Reshaping a nanobody against a Bacteroides DUF1266 protein

Our starting design is a 113-residue nanobody that sits against a largely helical surface of a DUF1266 domain-containing protein from Bacteroides, using all three CDR loops and part of its framework. Every structure and binding effect here is a model's prediction, and none is an experimental result.

The target: MRHMYQFQLMLLGIVLMFSSCGGQSEKRVIEDERLASYMLAGIYTLTGYEGEVEGVTGLFESNLPDTLASDFLSQMQEGYTDLLIFPFKEGTPKSSILRELKNSWGINNKEELLATLEELKNGLHQARFEKCLQAVKENGGDNADINAIDCAKYGIDKEDVAFVIKNFDKISATGIKAWDYARYANNVNMAQGAGLLTDVECDELMKSLLATARASYSDWKTYFSDFDMGRRFWGGDESNAEMFSRNAALLGSDNAYLIYKYIPLQVTE

The starting nanobody: DVQLQASGGGSVQAGGSLRLSCVASQNVSRFPFIGWYRQVPGSQRERVALIEEGRIKYAGSVEGRFTISRDNAKNSIYLQMNNLKPEDSAVYYCRAWRGEDYWGQGTQVTVSS

Here is the predicted structure of the unmutated complex.
């Protein structure tokens, strides 16, 4: 279920203003490092369990139709802060969050959570993906014959190699790092909702993640494209795959009603 | 270091059932990737069943006949094999992965016609 309790508080005092000649010479940017860090989880947070990002953009568009209004950016910042930072609001059962952490991640306590977060930040799934990519590159790239690849030599599964062959021309230089990073960020949010981390601890972990993500990514488009590649590598074409692909594409777009347009992943100096 | 001990193999006639067990020296819930693999001499090891972060996957050749499960309290992974066929004859290995691979020593399954 998606929680958009504060979304209705984005009342518009819109003055529809026709801009002057010459337009704006500066990029419209919000400087908010804390919000930038939680934006790394947006593919999970903004979709909720079964939601579409288009639903979120639609609500912002309905409430803030004039993107040039003087309070547009501050209203976007306020609304997205409420959605992205600590998204598990009162009423979400802690037992449900703890069950997900235990069943999917084997996380029963804070120490196990922190160990998992460190592994994700260091490329837990990226490492397995890189072995598949190495095998494919060494054996013919997108023309590779899956039956000629000695998967045991590389410590990989034939099914994963087949996926990499099929998608070889679409794999970025950053592989699927964003898959690990988005899952780090989602686990921090779950841990906050479950009471395993204080708000301050979450902020410090997310700050560390943002620094790590910035070492590999210049823009949200590549970040969310890599997430989609990683999601498909992990889950294939089952159940939620098409929904996640649509959401990743929208989050990486230039949509005027997404915070990603106004808080870039990399900060220009 | 993680140690995995596989057991429960044996000989059965076609149509029979076996249940494989794999006991881990550490908590199996800590591994995002746990699975069963099989190998016939002269062939590459193939994935049979996998639990990956709560998602269960099966090879097409065993779907509907085999069931993977996990018992975290017993640090154990199971493979229930029903309606066995001669082509299921192989050495079966359990696997756990968290950045590194850990393999069981294998257990032989032989299905006679």
């Amino acid at each position: 279920m998606r929680h958009m309790y504060q979304f209705q508080l984005m009342l518009l005092g819109i003055v529809l203003m026709f801009s002057s000649c010459g337009g704006q010479s500066e990029k419209r940017v919000i400087e908010d490092e804390r919000l930038a860090s939680y934006m790394l989880a947006g593919i999970y947070t903004l979709t909720g369990y079964e939601g579409e990002v288009e639903g979120v953009t639609g609500l912002f568009e309905s409430n803030l139709p004039d993107t040039l209004a003087s309070d547009f950016l501050s209203q976007m910042q306020e609304g997205y802060t409420d959605l992205l930072i600590f998204p598990f609001k009162e009423g979400t059962p802690k037992s449900s969050i703890l069950r997900e952490l235990k069943n999917s991640w084997g996380i029963n306590n804070k120490e196990e959570l922190l160990a998992t977060l460190e592994e994700l930040k260091n490329g837990l799934h990226q490492a397995r993906f890189e072995k598949c990519l190495q095998a494919v590159k060494e054996n013919g790239g997108d023309n590779a014959d899956i039956n000629a690849i000695d998967c045991a030599k590389y410590g990989i599964d034939k099914e994963d190699v087949a996926f990499v062959i099929k998608n070889f021309d679409k794999i970025s230089a950053t592989g699927i790092k964003a898959w690990d990073y988005a899952r780090y960020a989602n686990n921090v949010n779950m841990a906050q909702g479950a009471g395993l981390l204080t708000d301050v601890e979450c902020d410090e972990l997310m700050k560390s993640l943002l620094a790590t993500a910035r070492a590999s990514y210049s823009d949200w488009k590549t970040y969310f494209s890599d997430f989609d590649m990683g999601r498909r590598f992990w889950g294939g074409d089952e159940s939620n795959a098409e929904m996640f692909s649509r959401n990743a594409a929208l989050l990486g777009s230039d949509n005027a009603y997404l915070i990603y347009k106004y808080i870039p992943l990399q900060v220009t100096e | 270091d993680v140690q995995l001990q596989a057991s429960g193999g044996g000989s059965v006639q076609a149509g029979g059932s076996l249940r494989l067990s794999c006991v881990a020296s550490q908590n199996v819930s800590r591994f995002p990737f746990i699975g069963w693999y099989r190998q016939v001499p002269g062939s590459q090891r193939e994935r049979v069943a996998l639990i990956e972060e709560g998602r269960i996957k099966y090879a097409g050749s065993v779907e509907g006949r085999f069931t993977i499960s996990r018992d975290n309290a017993k640090n154990s992974i199971y493979l229930q094999m029903n309606n066995l066929k001669p082509e299921d004859s192989a050495v079966y290995y359990c696997r756990a992965w968290r950045g590194e691979d850990y393999w069981g020593q294998g257990t032989q399954v032989t299905v006679s016609s």

Numbering runs sequentially along each chain, with no antibody scheme. The nanobody's CDR1 reaches the target's W105 and G106, CDR2 lies against W234, and CDR3 meets E119, L124 and R128. Framework R47 faces the target's acidic D157, E159 and D160. Every substitution is in the nanobody, and each design is compared with its parent, the best design so far.

We begin with G99S in CDR3, where glycine grazes the target's L124. Predicted affinity is essentially unchanged, so the parent stays. Serine hydrogen-bonds to E119, but the nanobody's R30 and F33 lose contacts, which may cancel the gain.

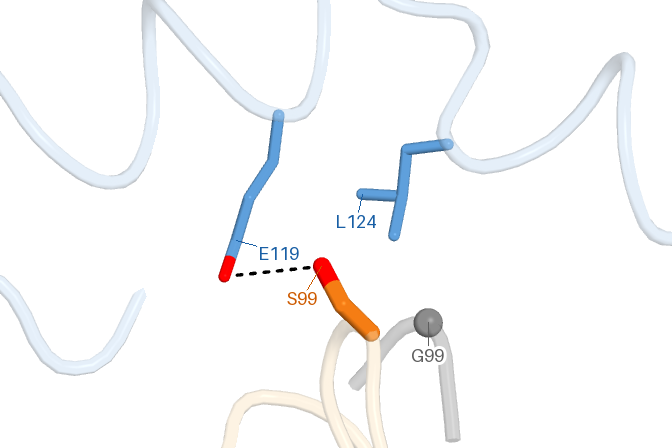
G99S near the target's E119 and L124, with the old side chain gray, the new one orange and target residues blue. In every panel, a dashed line is a polar contact in that particular model; only those that persist from model to model count as bonds in the text.

Next, take R30Q, F33P and G54D together. R30 hydrogen-bonds to the target's T116 and the backbone of W105 and G106, and rests on E112. F33 lies against R128, while G54 skims N103 and S104. The score is about level, and the parent remains. Q30 and P33 hardly reach the target, but D54 meets S104 and W234 and pairs with R183, perhaps compensating despite the like charge of E100 nearby.

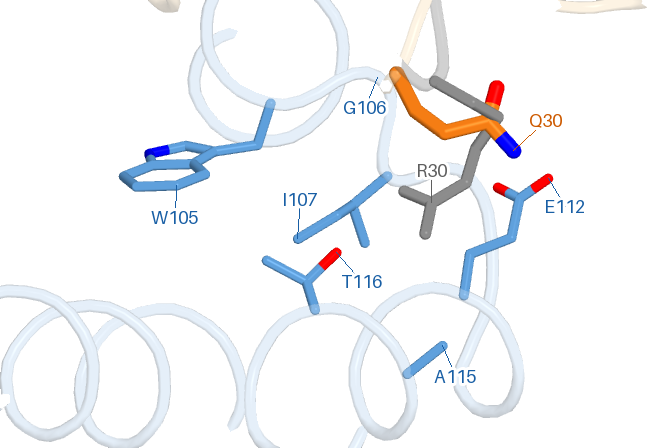
R30Q with the target's W105, G106, E112 and T116.

Now consider E52P with R98V. E52 forms a salt bridge with the target's R128 and holds W234 through packing and a backbone hydrogen bond, while R98 pairs with E119. This design is far inferior by the score and is dropped. It has no reliable pose to inspect. Removing two salt bridges and constraining the CDR2 backbone could all contribute.

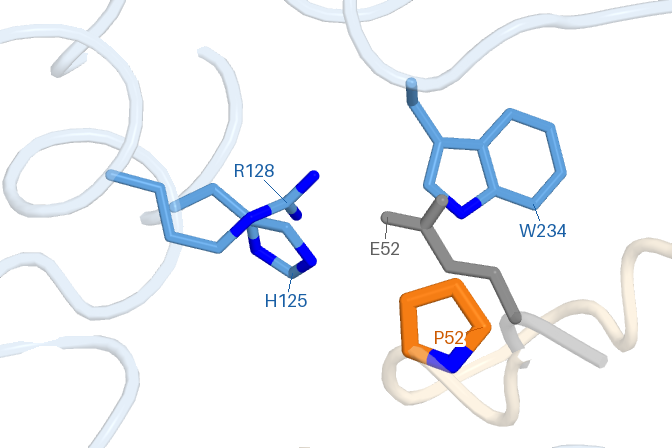
E52P with the target's H125, R128 and W234.

P32E and D101L change residues that only brush the target, at L124 and G155 respectively. The pair is expected to reduce affinity sharply, so we keep the parent. The model cannot place this nanobody with confidence. A charge beside greasy L124 may be costly, though we cannot separate the two substitutions.

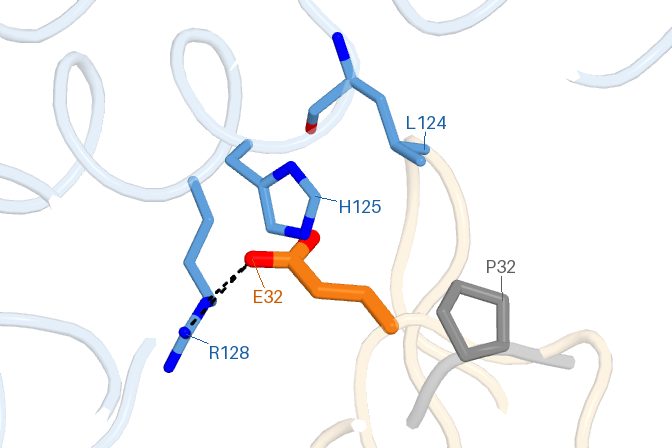
P32E with the target's L124, H125 and R128.

K57N replaces a CDR2 lysine that hydrogen-bonds to the backbone of the target's W234. It is inferior by the score and is set aside. Asparagine makes no lasting contact, probably because it is too short, and the nanobody's R47 also loses its salt bridge to E159.

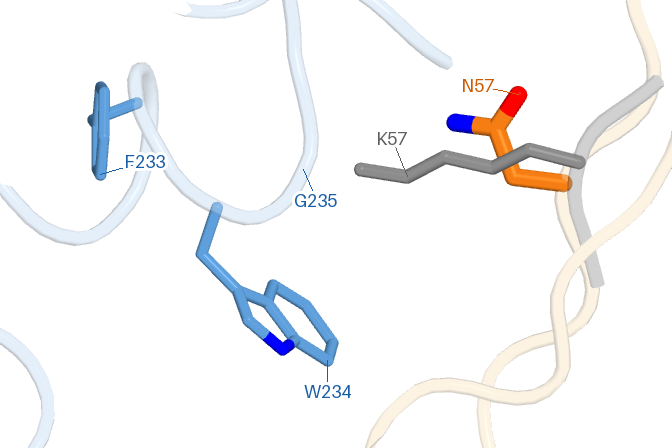
K57N beside the target's F233, W234 and G235.

The next design combines S29Q, G54H and R98N. S29 lightly touches the target's W105, G106 and N108, G54 skims N103 and S104, and R98 pairs with E119. We expect little change in affinity, and the parent stands. Q29 remains peripheral and N98 lets go of the target, but H54 settles against S104 and W234, possibly offsetting the lost salt bridge.

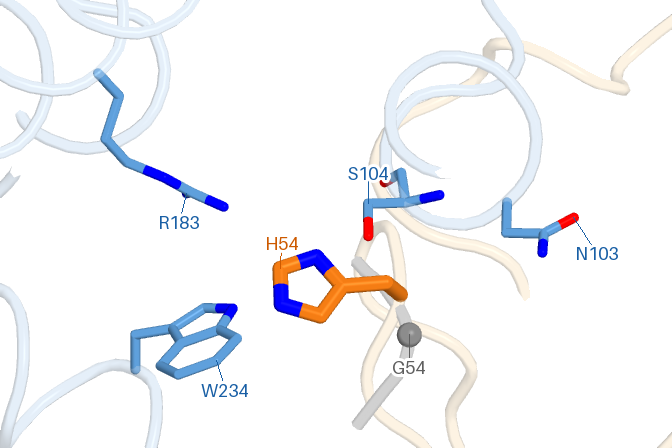
G54H with the target's N103, S104, R183 and W234.

What about R95P? This CDR3 arginine forms a salt bridge with the target's D157. The substitution is expected to reduce affinity greatly and is discarded. No dependable pose emerges. Proline removes the charge and may also distort the strand leading into CDR3, so the salt bridge need not be the whole explanation.

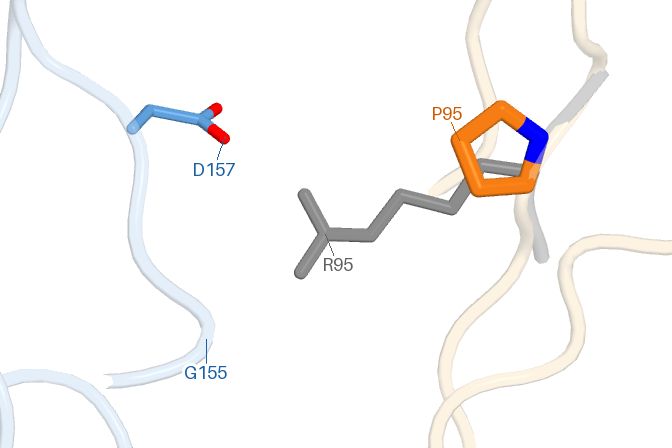
R95P laid onto the parent's pose, near the target's G155 and D157.

S29L, on its own, changes the serine that brushes the target's W105, G106 and N108. It is expected to enhance affinity, and this design becomes the parent. Leucine packs against K102, plausibly using the hydrocarbon stretch of that lysine. The neighboring nanobody R30 trades its hydrogen bond to G106 for packing.

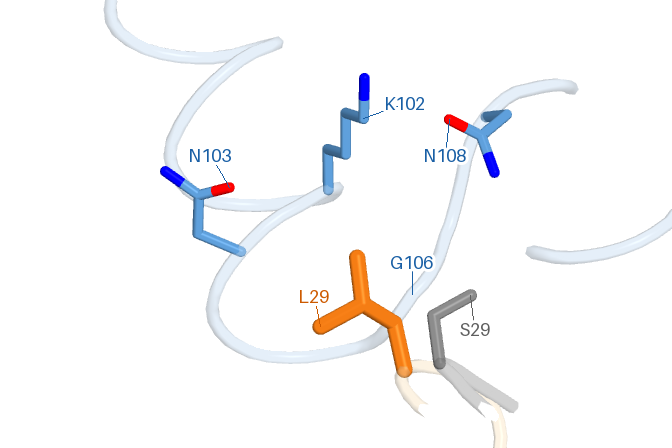
S29L with the target's K102, N103, G106 and N108.

From there we try L29W and R30Y. L29 rests on the target's K102, and R30 engages W105, G106, E112 and T116. By the score, the design is much inferior, so the parent is retained. Tryptophan still reaches K102, but tyrosine finds no stable partner. Losing the arginine's network is a likely cost, and two bulky rings may also crowd the loop.

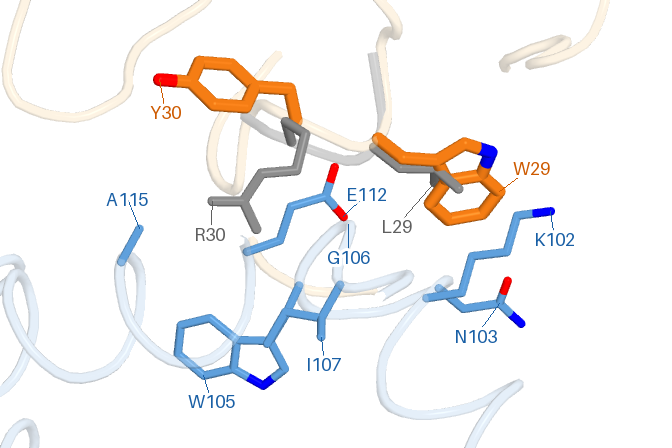
R30Y and L29W with the target's K102, W105, G106 and E112.

Then come P32I and G54E. P32 just reaches the target's L124, and G54 has no persistent contact in this parent. The design is superior by the score, and both substitutions carry forward. I32 packs against W105 and L124, and the nanobody's L29 and R98 gain hydrogen bonds to target backbone. E54 merely sits near the like-charged E100, so hydrophobic packing at 32 seems the likelier benefit, although it is not tested alone.

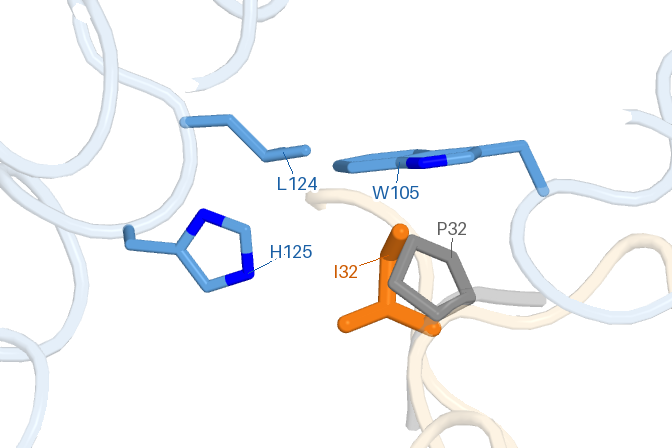
P32I with the target's W105, L124 and H125.

Now take R30N, I32M and E52L. R30 holds the target's W105, G106 and E112, I32 lies against W105 and L124, and E52 pairs with R128 while touching W234. Together they are expected to reduce affinity substantially, and none is kept. N30 only grazes G106, M32 retains just L124, and L52 keeps W234 without the salt bridge. The losses probably add up.

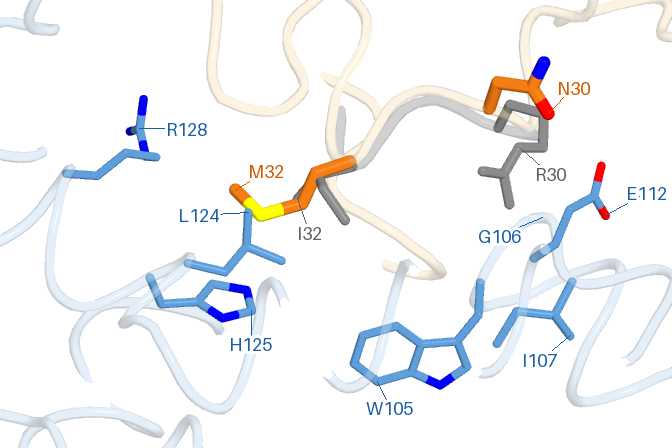
I32M and R30N with the target's W105, G106, E112 and L124.

We turn to F33Y and E53R. F33 lies against the target's R128, and E53 forms a salt bridge with R183. The score puts this design far below the parent, which stays. Y33 preserves the packing. R53 finds E100 but brings a positive charge next to R183, and the nanobody's E52 loses its bridge to R128. The charge reversal is the more plausible cause.

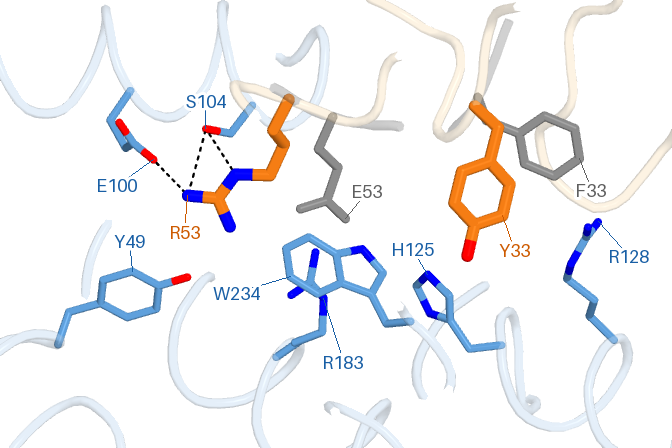
E53R and F33Y with the target's E100, S104, R128 and R183.

Another design brings V28I, E54G and R55K. V28 has no regular target contact, E54 sits near the target's E100, and R55 lies along W234, G235 and E238, hydrogen-bonding to the G235 backbone. This set is expected to enhance affinity and gives us a new parent. I28 and G54 make no steady contacts, and K55 keeps W234 and G235. The nanobody's E52 and E53 gain backbone hydrogen bonds to W234, and R30 recovers T116. Relieving repulsion at 54 may let CDR2 settle, but no substitution can take sole credit.

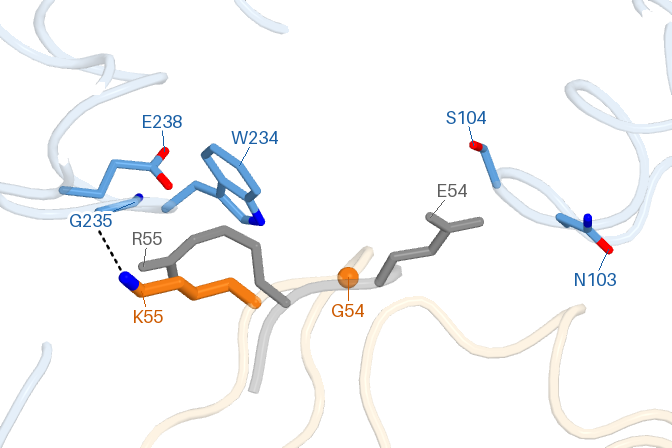
R55K and E54G with the target's N103, S104, W234, G235 and E238.

L29Q changes a leucine that now only skims the target's K102, N103, W105 and G106. The design is inferior by the score, so leucine stays. Glutamine does pack against K102, so that contact alone cannot explain the preference. The nanobody's R30 loses its hold on W105, G106 and T116, suggesting that position 29 helps position its neighbor.

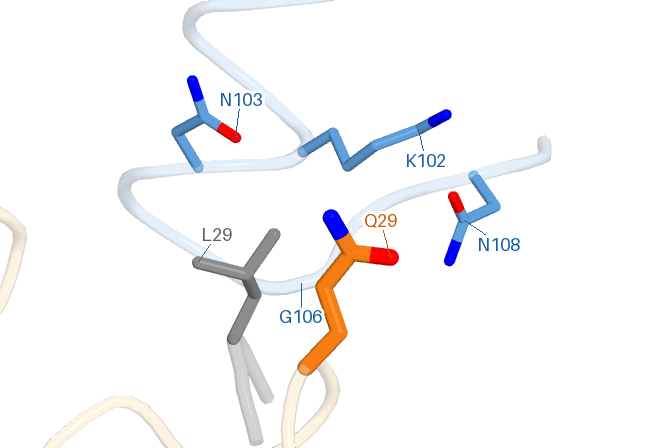
L29Q with the target's K102, N103, G106 and N108.

Consider also L29Y, F33L and R98G. L29 brushes the target around K102, F33 rests on R128, and R98 bonds to T116 and E119. A large reduction in affinity is expected, and the parent is kept. Y29 lies against E112, L33 retains R128, and G98 scarcely reaches E119 and L124. The nanobody's R30 again loses W105, G106 and T116, so weakening both arginine sites may explain the drop.

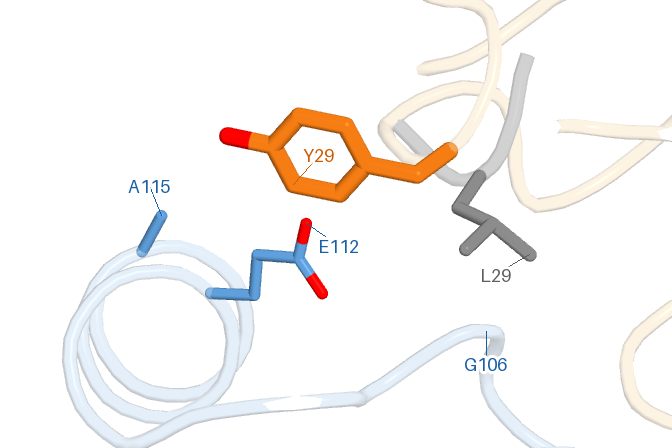
L29Y, with the parent laid onto the new pose, near the target's G106, E112 and A115.

The best design overall therefore carries V28I, S29L, P32I and R55K, with glycine restored at 54. It is far superior to the start by the score, and its interface is predicted with confidence.

Its sequence: DVQLQASGGGSVQAGGSLRLSCVASQNILRFIFIGWYRQVPGSQRERVALIEEGKIKYAGSVEGRFTISRDNAKNSIYLQMNNLKPEDSAVYYCRAWRGEDYWGQGTQVTVSS

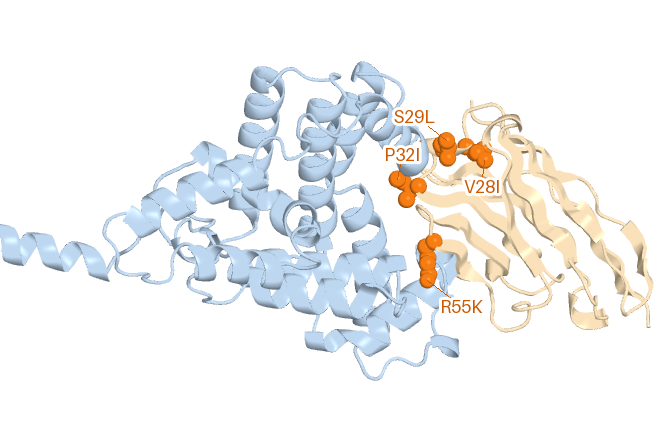
The final complex, with the target pale blue, the nanobody pale orange and side chains that differ from the start as orange spheres.

So what does this target want? The predictions favor matched charges: the nanobody's R47 and R95 at the acidic patch around the target's D157, and E52 and E53 opposite its R128 and R183. They favor long basic side chains at 55 and 57 to reach the target backbone at G235 and W234. Arginines at 30 and 98 share the target's T116, though each can be replaced at little net cost when 54 gains contacts.

Among the nonpolar positions, the predictions favor leucine at 29, isoleucine at 32 against the target's L124 and H125, and F33 and W97 against its R128. They argue against proline at 95 and a shortened side chain at 57. With less certainty, since these substitutions come in combinations, they also disfavor large aromatics at 29 and 30, a charge at 32, and giving up either acid at 52 or 53.